A tryptophan on one of its strands is the most distinctive residue of the site studied here on the bacterial UPF0235 protein VMP03_15980. The binder is a helical miniprotein of 73 residues. All structures come from computation, as does every verdict on whether binding rises, falls or holds; nothing is measured.

Target sequence: MAGEGVWRVGGDLLLDVRLTPRADRDRIDGPSTLSDDATVLAVRVRAVPEDGKANAALTMLLAKALGLPKSRVTLETGATQRRKTLRIADADDAVEAAVRALLAR

Starting binder, initially the best design so far: SFYLDLFRDVMRVAGEVISVLRRSGRRRSRRRARKVERLRQLVIEEARRGRMTRENLIEGRRRFRSLLRRYAA

Modelled complex:
């Protein structure tokens, strides 16, 4: 059953991410299965991890990829960890389909 | 019904996560418990409004089980 890594709660989506900072490029890599069998969206950013810079780059990259204002994509948990959860506010069916397409790569 | 059984299971697992976090006694764990409580309440509200499908509940259960594994370890 697909659906791991993203969870709809009413009008919002919660998206699990594993972030790699200090990479050579910003890229949404696609799904990755972690050692506890959790599926996450693997993402790389050039930004350094310090002072929230990598977190800001992550939310910006995701908002751009989904065609959303940056304010619609926020960090829910994991500010100091590589494994994070993003909240995508007011995500209609088209946005959900786009998120699931990223997880289906 | 399958839906009601699933909903109850989601509520039970979320409650277990909250219990584990509260037993820790740490400020960080109490903050996390409040976040899980907020998520549980949001699920209740959206289910009452007919906005939580069976598939949404299945994923929610998986998510709360994952949190339980992480925090109970």
């Amino acid at each position: 059953m697909a659906g791991e890594g993203v969870w709809r709660v009413g009008g919002d989506l919660l998206l699990d991410v594993r972030l790699t900072p200090r990479a050579d490029r910003d890229r949404i890599d696609g799904p990755s299965t972690l050692s506890d069998d959790a599926t996450v969206l693997a993402v790389r950013v050039r930004a350094v991890p310090e002072d929230g810079k990598a977190n800001a780059a992550l939310t910006m990259l995701l908002a751009k990829a989904l065609g959303l204002p940056k304010s619609r994509v926020t960090l829910e948990t994991g500010a100091t960890q590589r494994r994070k959860t993003l909240r995508i506010a007011d995500a209609d069916d088209a946005v959900e389909a786009a998120v699931r397409a990223l997880l289906a790569r | 019904s399958f839906y009601l059984d699933l909903f109850r299971d989601v509520m039970r697992v979320a409650g277990e996560v909250i219990s584990v976090l509260r037993r820790s006694g740490r400020r960080r764990s109490r903050r996390r418990a409040r976040k899980v409580e907020r998520l549980r309440q949001l699920v209740i509200e959206e289910a009452r409004r007919g906005r939580m499908t069976r598939e949404n509940l299945i994923e929610g259960r998986r998510r709360f089980r994952s949190l339980l594994r992480r925090y109970a370890a």

## Mutant 1

The binder gets lysine in place of Leu42 and leucine in place of Met52, both of which lie against the target's Val9. How would you describe the impact on binding?

Result: Negative, most likely. The mutant cannot be placed reliably on the target and is dropped. A charge beside greasy Val9 could be costly, but the two replacements cannot be judged separately.

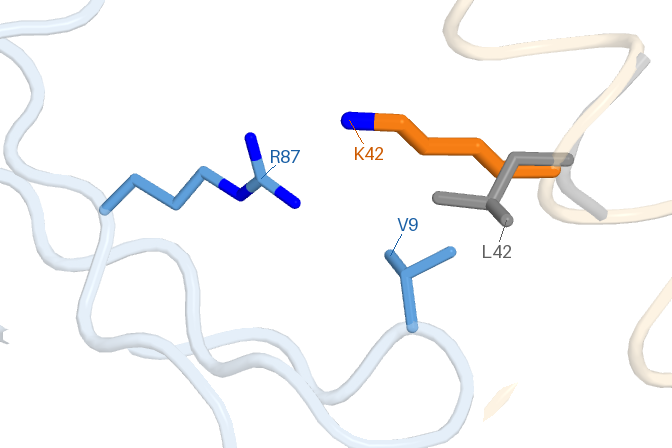
Lysine in place of Leu42, overlaid on the earlier pose near target Val9 and Arg87, with the old side chain gray, the new orange and target residues blue. In every panel, a dashed line is a polar contact in that particular model; the description keeps to bonds found in a majority of the models.

## Mutant 2

Arg31, on the binder's second helix, has no consistent target contact. Would glutamate in its place hurt binding?

Result: No, likely no real effect. Glu31 touches and hydrogen-bonds to the target's Gln81, and binder Leu39 meets target Leu14. These contacts apparently add little, and Arg31 stays.

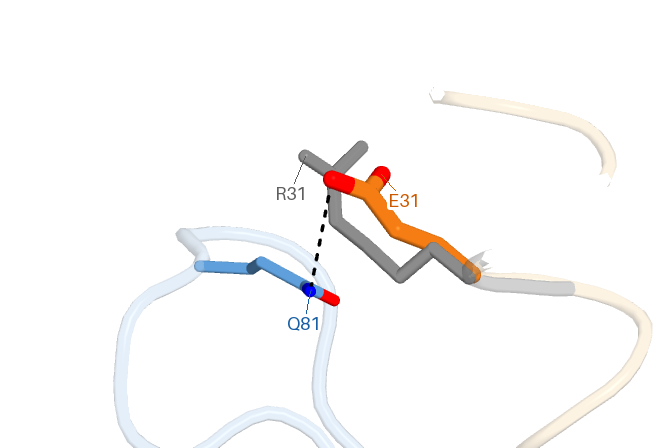
Glutamate in place of Arg31 near target Gln81, with the old binder overlaid on the new pose.

## Mutant 3

Phe64, on the binder's third helix, rests against the target's tryptophan, Trp7. Does leucine in place of Phe64 strengthen or weaken the complex?

Result: Weakens it, by prediction, and the binding position becomes uncertain. Leucine is also hydrophobic, but probably covers the flat tryptophan ring less well than another aromatic ring does. Phe64 stays.

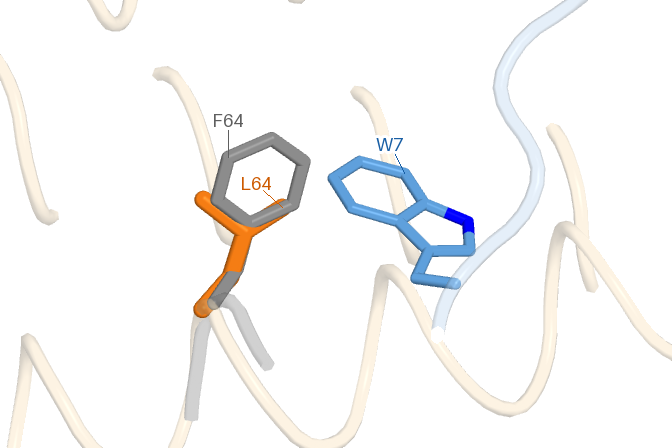
Leucine in place of Phe64, overlaid on the earlier pose beside target Trp7.

## Mutant 4

Glu59, on the same binder helix, also touches the target's Trp7. What happens to binding with phenylalanine in place of Glu59?

Result: It likely goes down. No dependable arrangement emerges, and Glu59 stays. This spot may suit a flexible, water-friendly side chain better than a rigid ring, even beside a tryptophan.

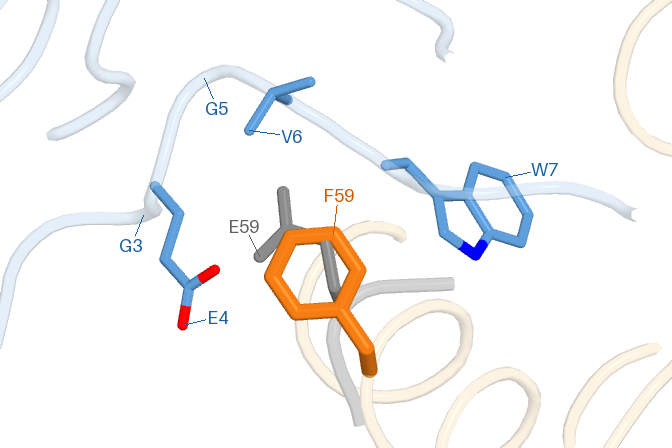
Phenylalanine in place of Glu59, with target Gly3 through Trp7.

## Mutant 5

Glu46, on the binder's second helix, lies against Gly10 in a target loop. How would you describe the impact of valine in place of Glu46?

Result: Negative, most likely, with no clear docking position. Short, branched valine probably lacks the reach and polarity to engage a glycine loop's exposed backbone. The mutant is dropped.

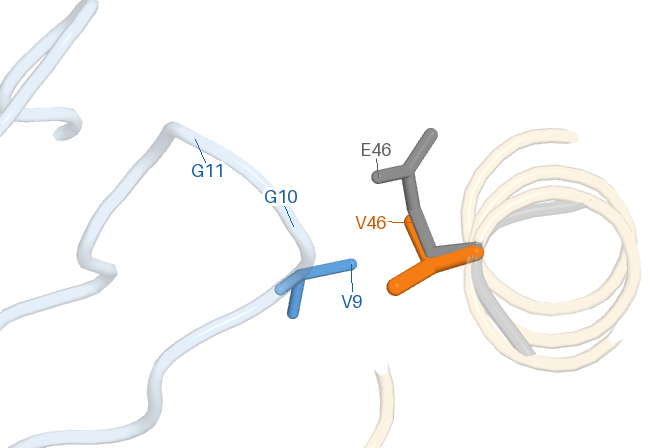
Valine in place of Glu46, overlaid on the earlier pose near target Val9, Gly10 and Gly11.

## Mutant 6

Gly60, in the binder's third helix, only grazes the target's Trp7. Would alanine in place of Gly60 hurt binding?

Result: No, it should help, actually. Ala60 settles against Trp7, while binder Val43 loses touch with that ring. Binder Glu46 gains a hydrogen bond to the target's Gly11 backbone, and binder Arg70 a salt bridge to target Asp36. The added methyl group plausibly fills a gap, and alanine favors helices more than glycine does. This becomes the best design so far.

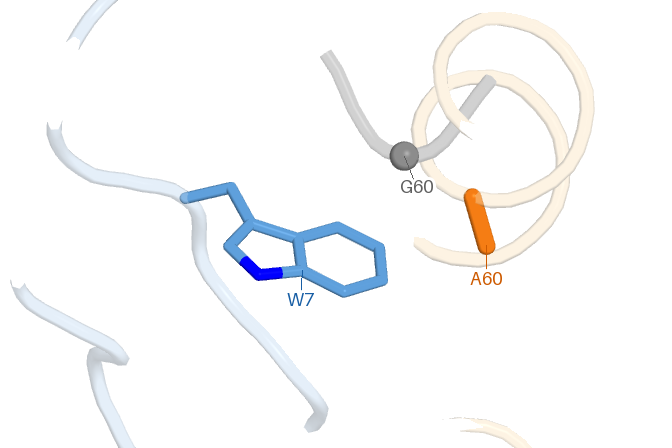
Alanine in place of Gly60 beside target Trp7.

## Mutant 7

Asn56, on the binder's third helix, brushes the target's Arg8 and Gly10. Does tyrosine in place of Asn56 strengthen or weaken the complex?

Result: Weakens it greatly, in the prediction, leaving no trustworthy placement. Light contact need not mean spare room, and the ring may crowd the target's backbone. Asn56 stays.

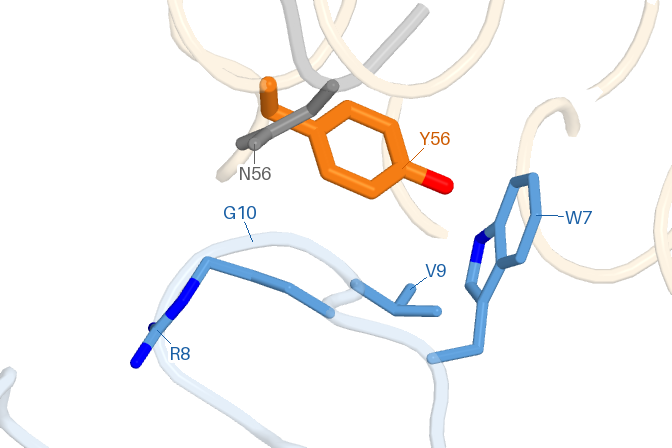
Tyrosine in place of Asn56, with target Trp7 through Gly10.

## Mutant 8

Leu42, on the binder's second helix, now sits against the target's Val9 and Leu14. What happens to binding with phenylalanine in place of Leu42?

Result: It likely goes down sharply, and the binder finds no convincing position. Phenylalanine keeps the greasy character, so its size or shape is the probable problem. The mutant is dropped.

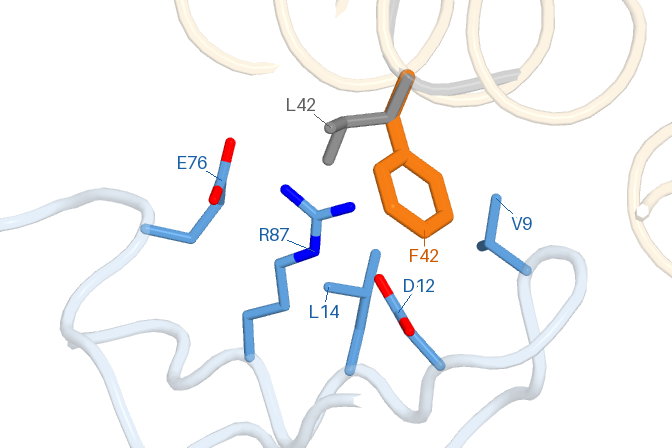
Phenylalanine in place of Leu42, overlaid on the earlier pose near target Val9, Leu14 and Arg87.

## Mutant 9

Arg38, on the binder's second helix, hydrogen-bonds to the backbone of the target's Glu76 and leans on Thr77. How would you describe the impact of glutamine in place of Arg38?

Result: Negative, most likely, and the docking becomes doubtful. Shorter, uncharged glutamine may fail to reach the strand and offers no charge to complement acidic Glu76. Arg38 stays.

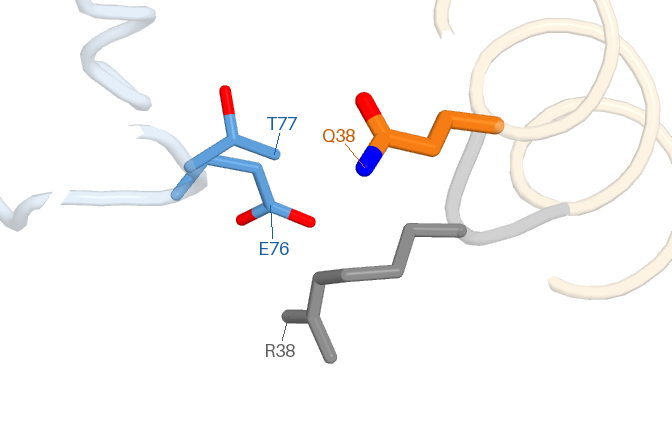
Glutamine in place of Arg38 near target Glu76 and Thr77.

## Mutant 10

The binder's Glu46 now touches the target's Val9 and Gly10, hydrogen-bonds to the Gly11 backbone and forms a salt bridge with Arg87, while lying near the like-charged Asp12. Would glutamine in place of Glu46 hurt binding?

Result: No, it should help a great deal. Gln46 keeps the Val9, Gly10 and Gly11 contacts and hydrogen-bonds to Asp12. The target's Arg87 pairs with binder Glu45 instead and touches binder Leu42. The likely gain is that repulsion becomes a hydrogen bond while the reach that valine lacked is preserved. This is now the best design so far.

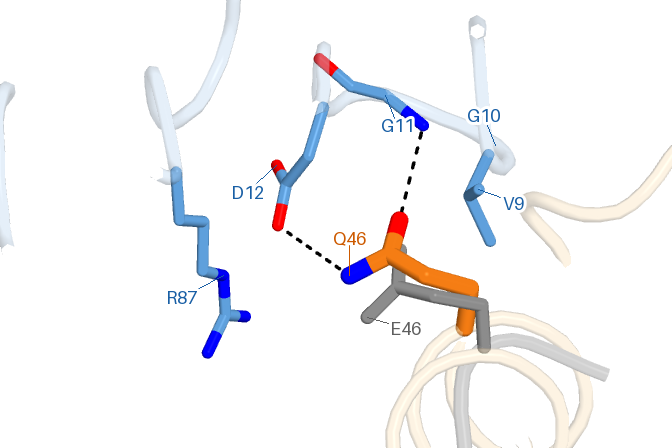
Glutamine in place of Glu46, with target Val9 through Asp12 and Arg87.

## Mutant 11

Arg63, on the binder's third helix, lies on the target's Trp7 and hydrogen-bonds to the Val6 backbone. Does lysine in place of Arg63 strengthen or weaken the complex?

Result: Weakens it, according to the prediction. Lys63 still touches Trp7, as binder Glu59 now does, but the Val6 bond disappears. Binder Asn56 also loses a hydrogen bond to the target's Gly10 backbone, and binder Arg70 nears the like-charged target Arg83. Together these changes may explain the decline. Arg63 stays.

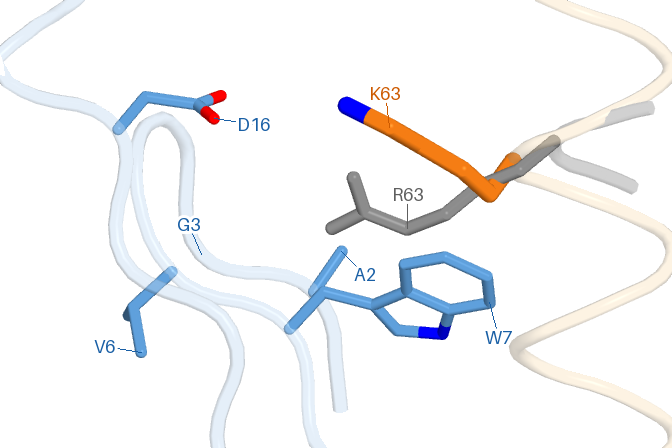
Lysine in place of Arg63 near target Val6, Trp7 and Asp16.

## Mutant 12

The binder gets glutamate in place of Arg31, which now touches the target's Gln81, and valine in place of Leu42, which touches the target's Val9, Leu14 and Arg87. What happens to binding?

Result: It likely goes up. Glu31 hydrogen-bonds to Gln81, while Val42 keeps Val9 and Arg87 and trades Leu14 for Glu76. New salt bridges join binder Arg51 to target Asp12 and binder Arg62 to target Glu4. A smaller side chain at 42 might let the helix settle differently, but Glu31 alone was tried only in an earlier design, so neither replacement can take the credit. Both enter the best design so far.

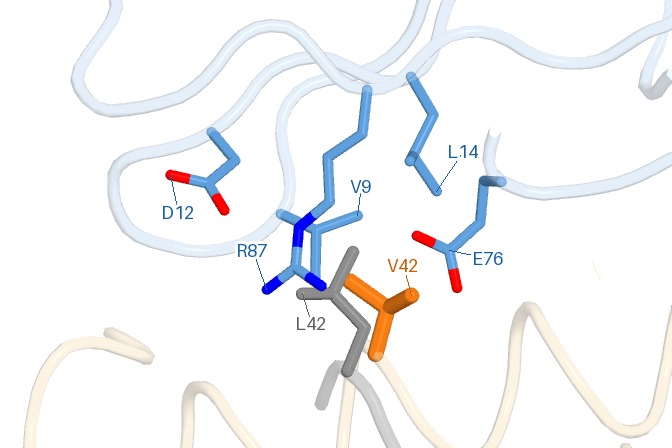
Valine in place of Leu42 near target Val9, Leu14, Glu76 and Arg87.

## Mutant 13

The binder's Asn56 now hydrogen-bonds to the backbone of the target's Gly10. How would you describe the impact of tyrosine in place of Asn56 in this setting?

Result: Strongly negative, most likely, again with no reliable placement. Crowding would explain both tyrosine mutants, and here a backbone hydrogen bond is also at stake. Asn56 stays.

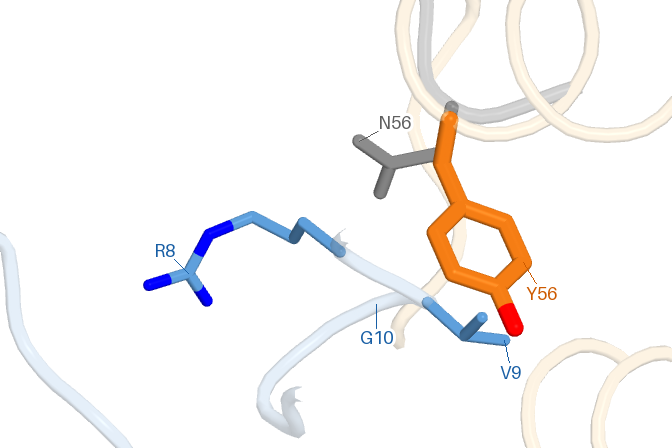
Tyrosine in place of Asn56, overlaid on the earlier pose near target Arg8, Val9 and Gly10.

## Mutant 14

Leu67, on the binder's third helix, makes no lasting contact with the target. Would serine in place of Leu67 hurt binding?

Result: Yes, it is predicted to hurt badly. Ser67 makes no lasting contact either, yet binder Lys35 leaves target Thr77 and Arg83, and binder Arg51 loses its bridge to target Asp12. Direct contacts at 67 cannot explain this; perhaps leucine helps hold the binder's helices together. Leu67 stays.

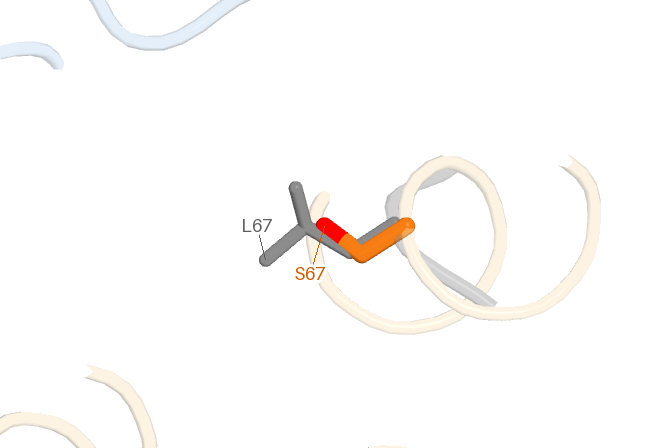
Serine in place of Leu67, with the old binder overlaid on the new pose and no target residue close enough to draw.

## Mutant 15

The binder's Arg63 now forms a salt bridge with the target's Glu4, besides its Val6 and Trp7 contacts. Does lysine in place of Arg63 strengthen or weaken this complex?

Result: Does neither, by prediction. Lys63 keeps Trp7, gives up Glu4 and Val6, and pairs with target Asp16. Binder Glu59 reaches Trp7, and binder Lys35 moves away from the like-charged target Arg83, but binder Gln46 and Arg51 lose their bonds to target Asp12. Gains may offset losses this time, suggesting that lysine's cost depends on its surroundings. Arg63 stays.

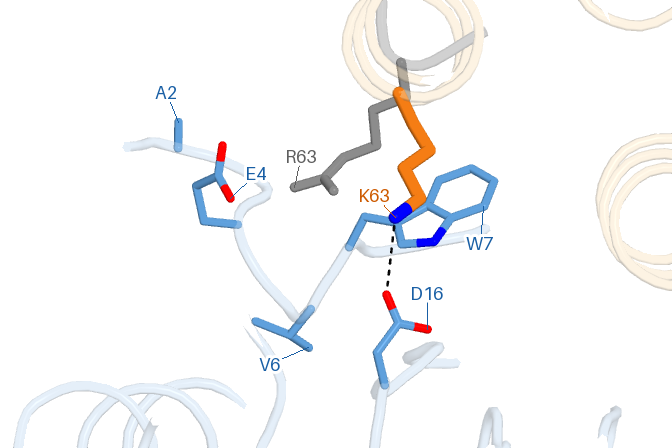
Lysine in place of Arg63 near target Glu4, Val6, Trp7 and Asp16.

## Mutant 16

The binder gets leucine in place of Met52, a loop residue touching the target's Val9, and isoleucine in place of Ala60, which touches the target's Trp7. What happens to binding?

Result: It likely goes down steeply, with no credible docking. Isoleucine may overfill the space beside Trp7, but either replacement could be responsible. Neither is kept.

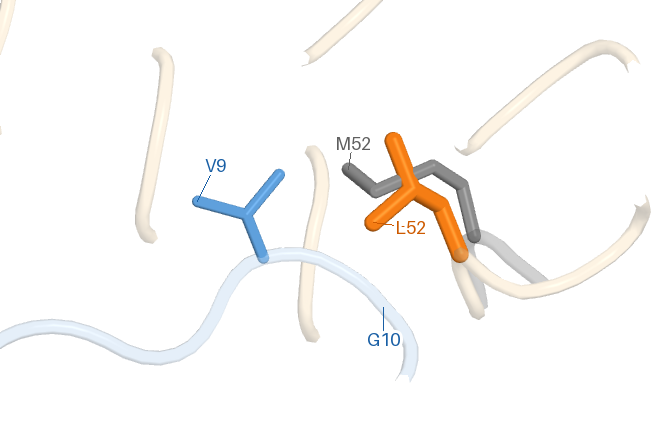
Leucine in place of Met52, overlaid on the earlier pose near target Val9 and Gly10.

## Mutant 17

The binder gets only leucine in place of Met52, the loop residue against the target's Val9. How would you describe the impact on binding?

Result: Strongly negative, most likely. The binder shifts, and Leu52 has no stable target contact. Binder Glu31, Lys35 and Arg51 lose their links to target Gln81, Thr77 and Asp12, respectively. Methionine's long, unbranched chain probably reaches Val9 in a way leucine cannot. This could also account for mutants 1 and 16, leaving the effects of Lys42 and Ile60 unresolved. Met52 stays.

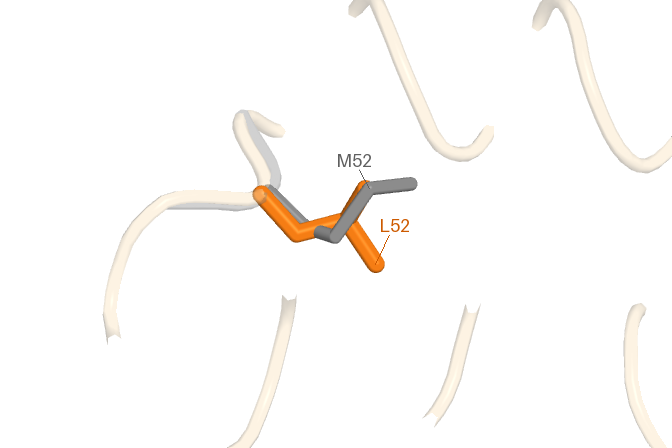
Leucine in place of Met52, with the old binder overlaid on the new pose and no target residue close enough to draw.

## What the target wants

The best design overall is mutant 12, carrying Glu31, Val42, Gln46 and Ala60. It is predicted to bind far better than the starting binder, with a confidently modelled interface.

Final sequence: SFYLDLFRDVMRVAGEVISVLRRSGRRRSRERARKVERLRQVVIEQARRGRMTRENLIEARRRFRSLLRRYAA

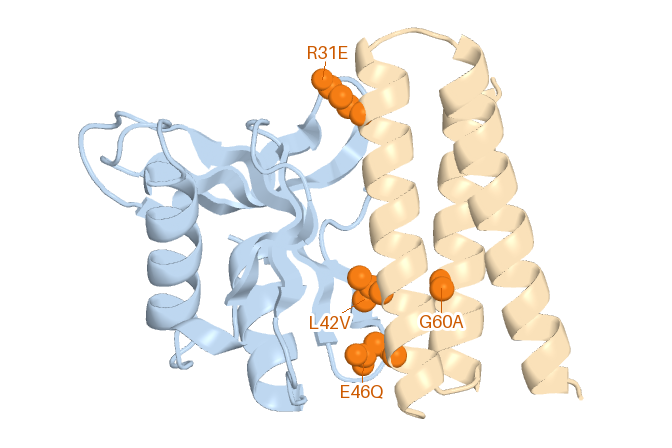
The final complex, with the target pale blue, the binder pale orange and side chains that differ from the start as orange spheres.

The predictions favor closely fitted cover for the target's Trp7 and Val9. At Trp7, the binder does best with small Ala60, aromatic Phe64 and long, positive Arg63, where lysine is at best equal. At Val9, it uses flexible Met52 and a modest hydrophobic side chain at 42, valine in the best design.

Around this core, the predictions favor polar partners: neutral Gln46 for the target's Gly11 backbone and Asp12, compact Asn56 for its Gly10 backbone, and positive Arg38 for its Glu76. Binder Glu31, Glu45, Arg51 and Arg62 add polar links, though their individual value is not established.

The predictions disfavor aromatic rings at binder positions 42, 56 and 59, valine or a negative charge at 46, and leucine at 52 or 64. They also favor keeping leucine over serine at 67, even though it has no steady contact with the target.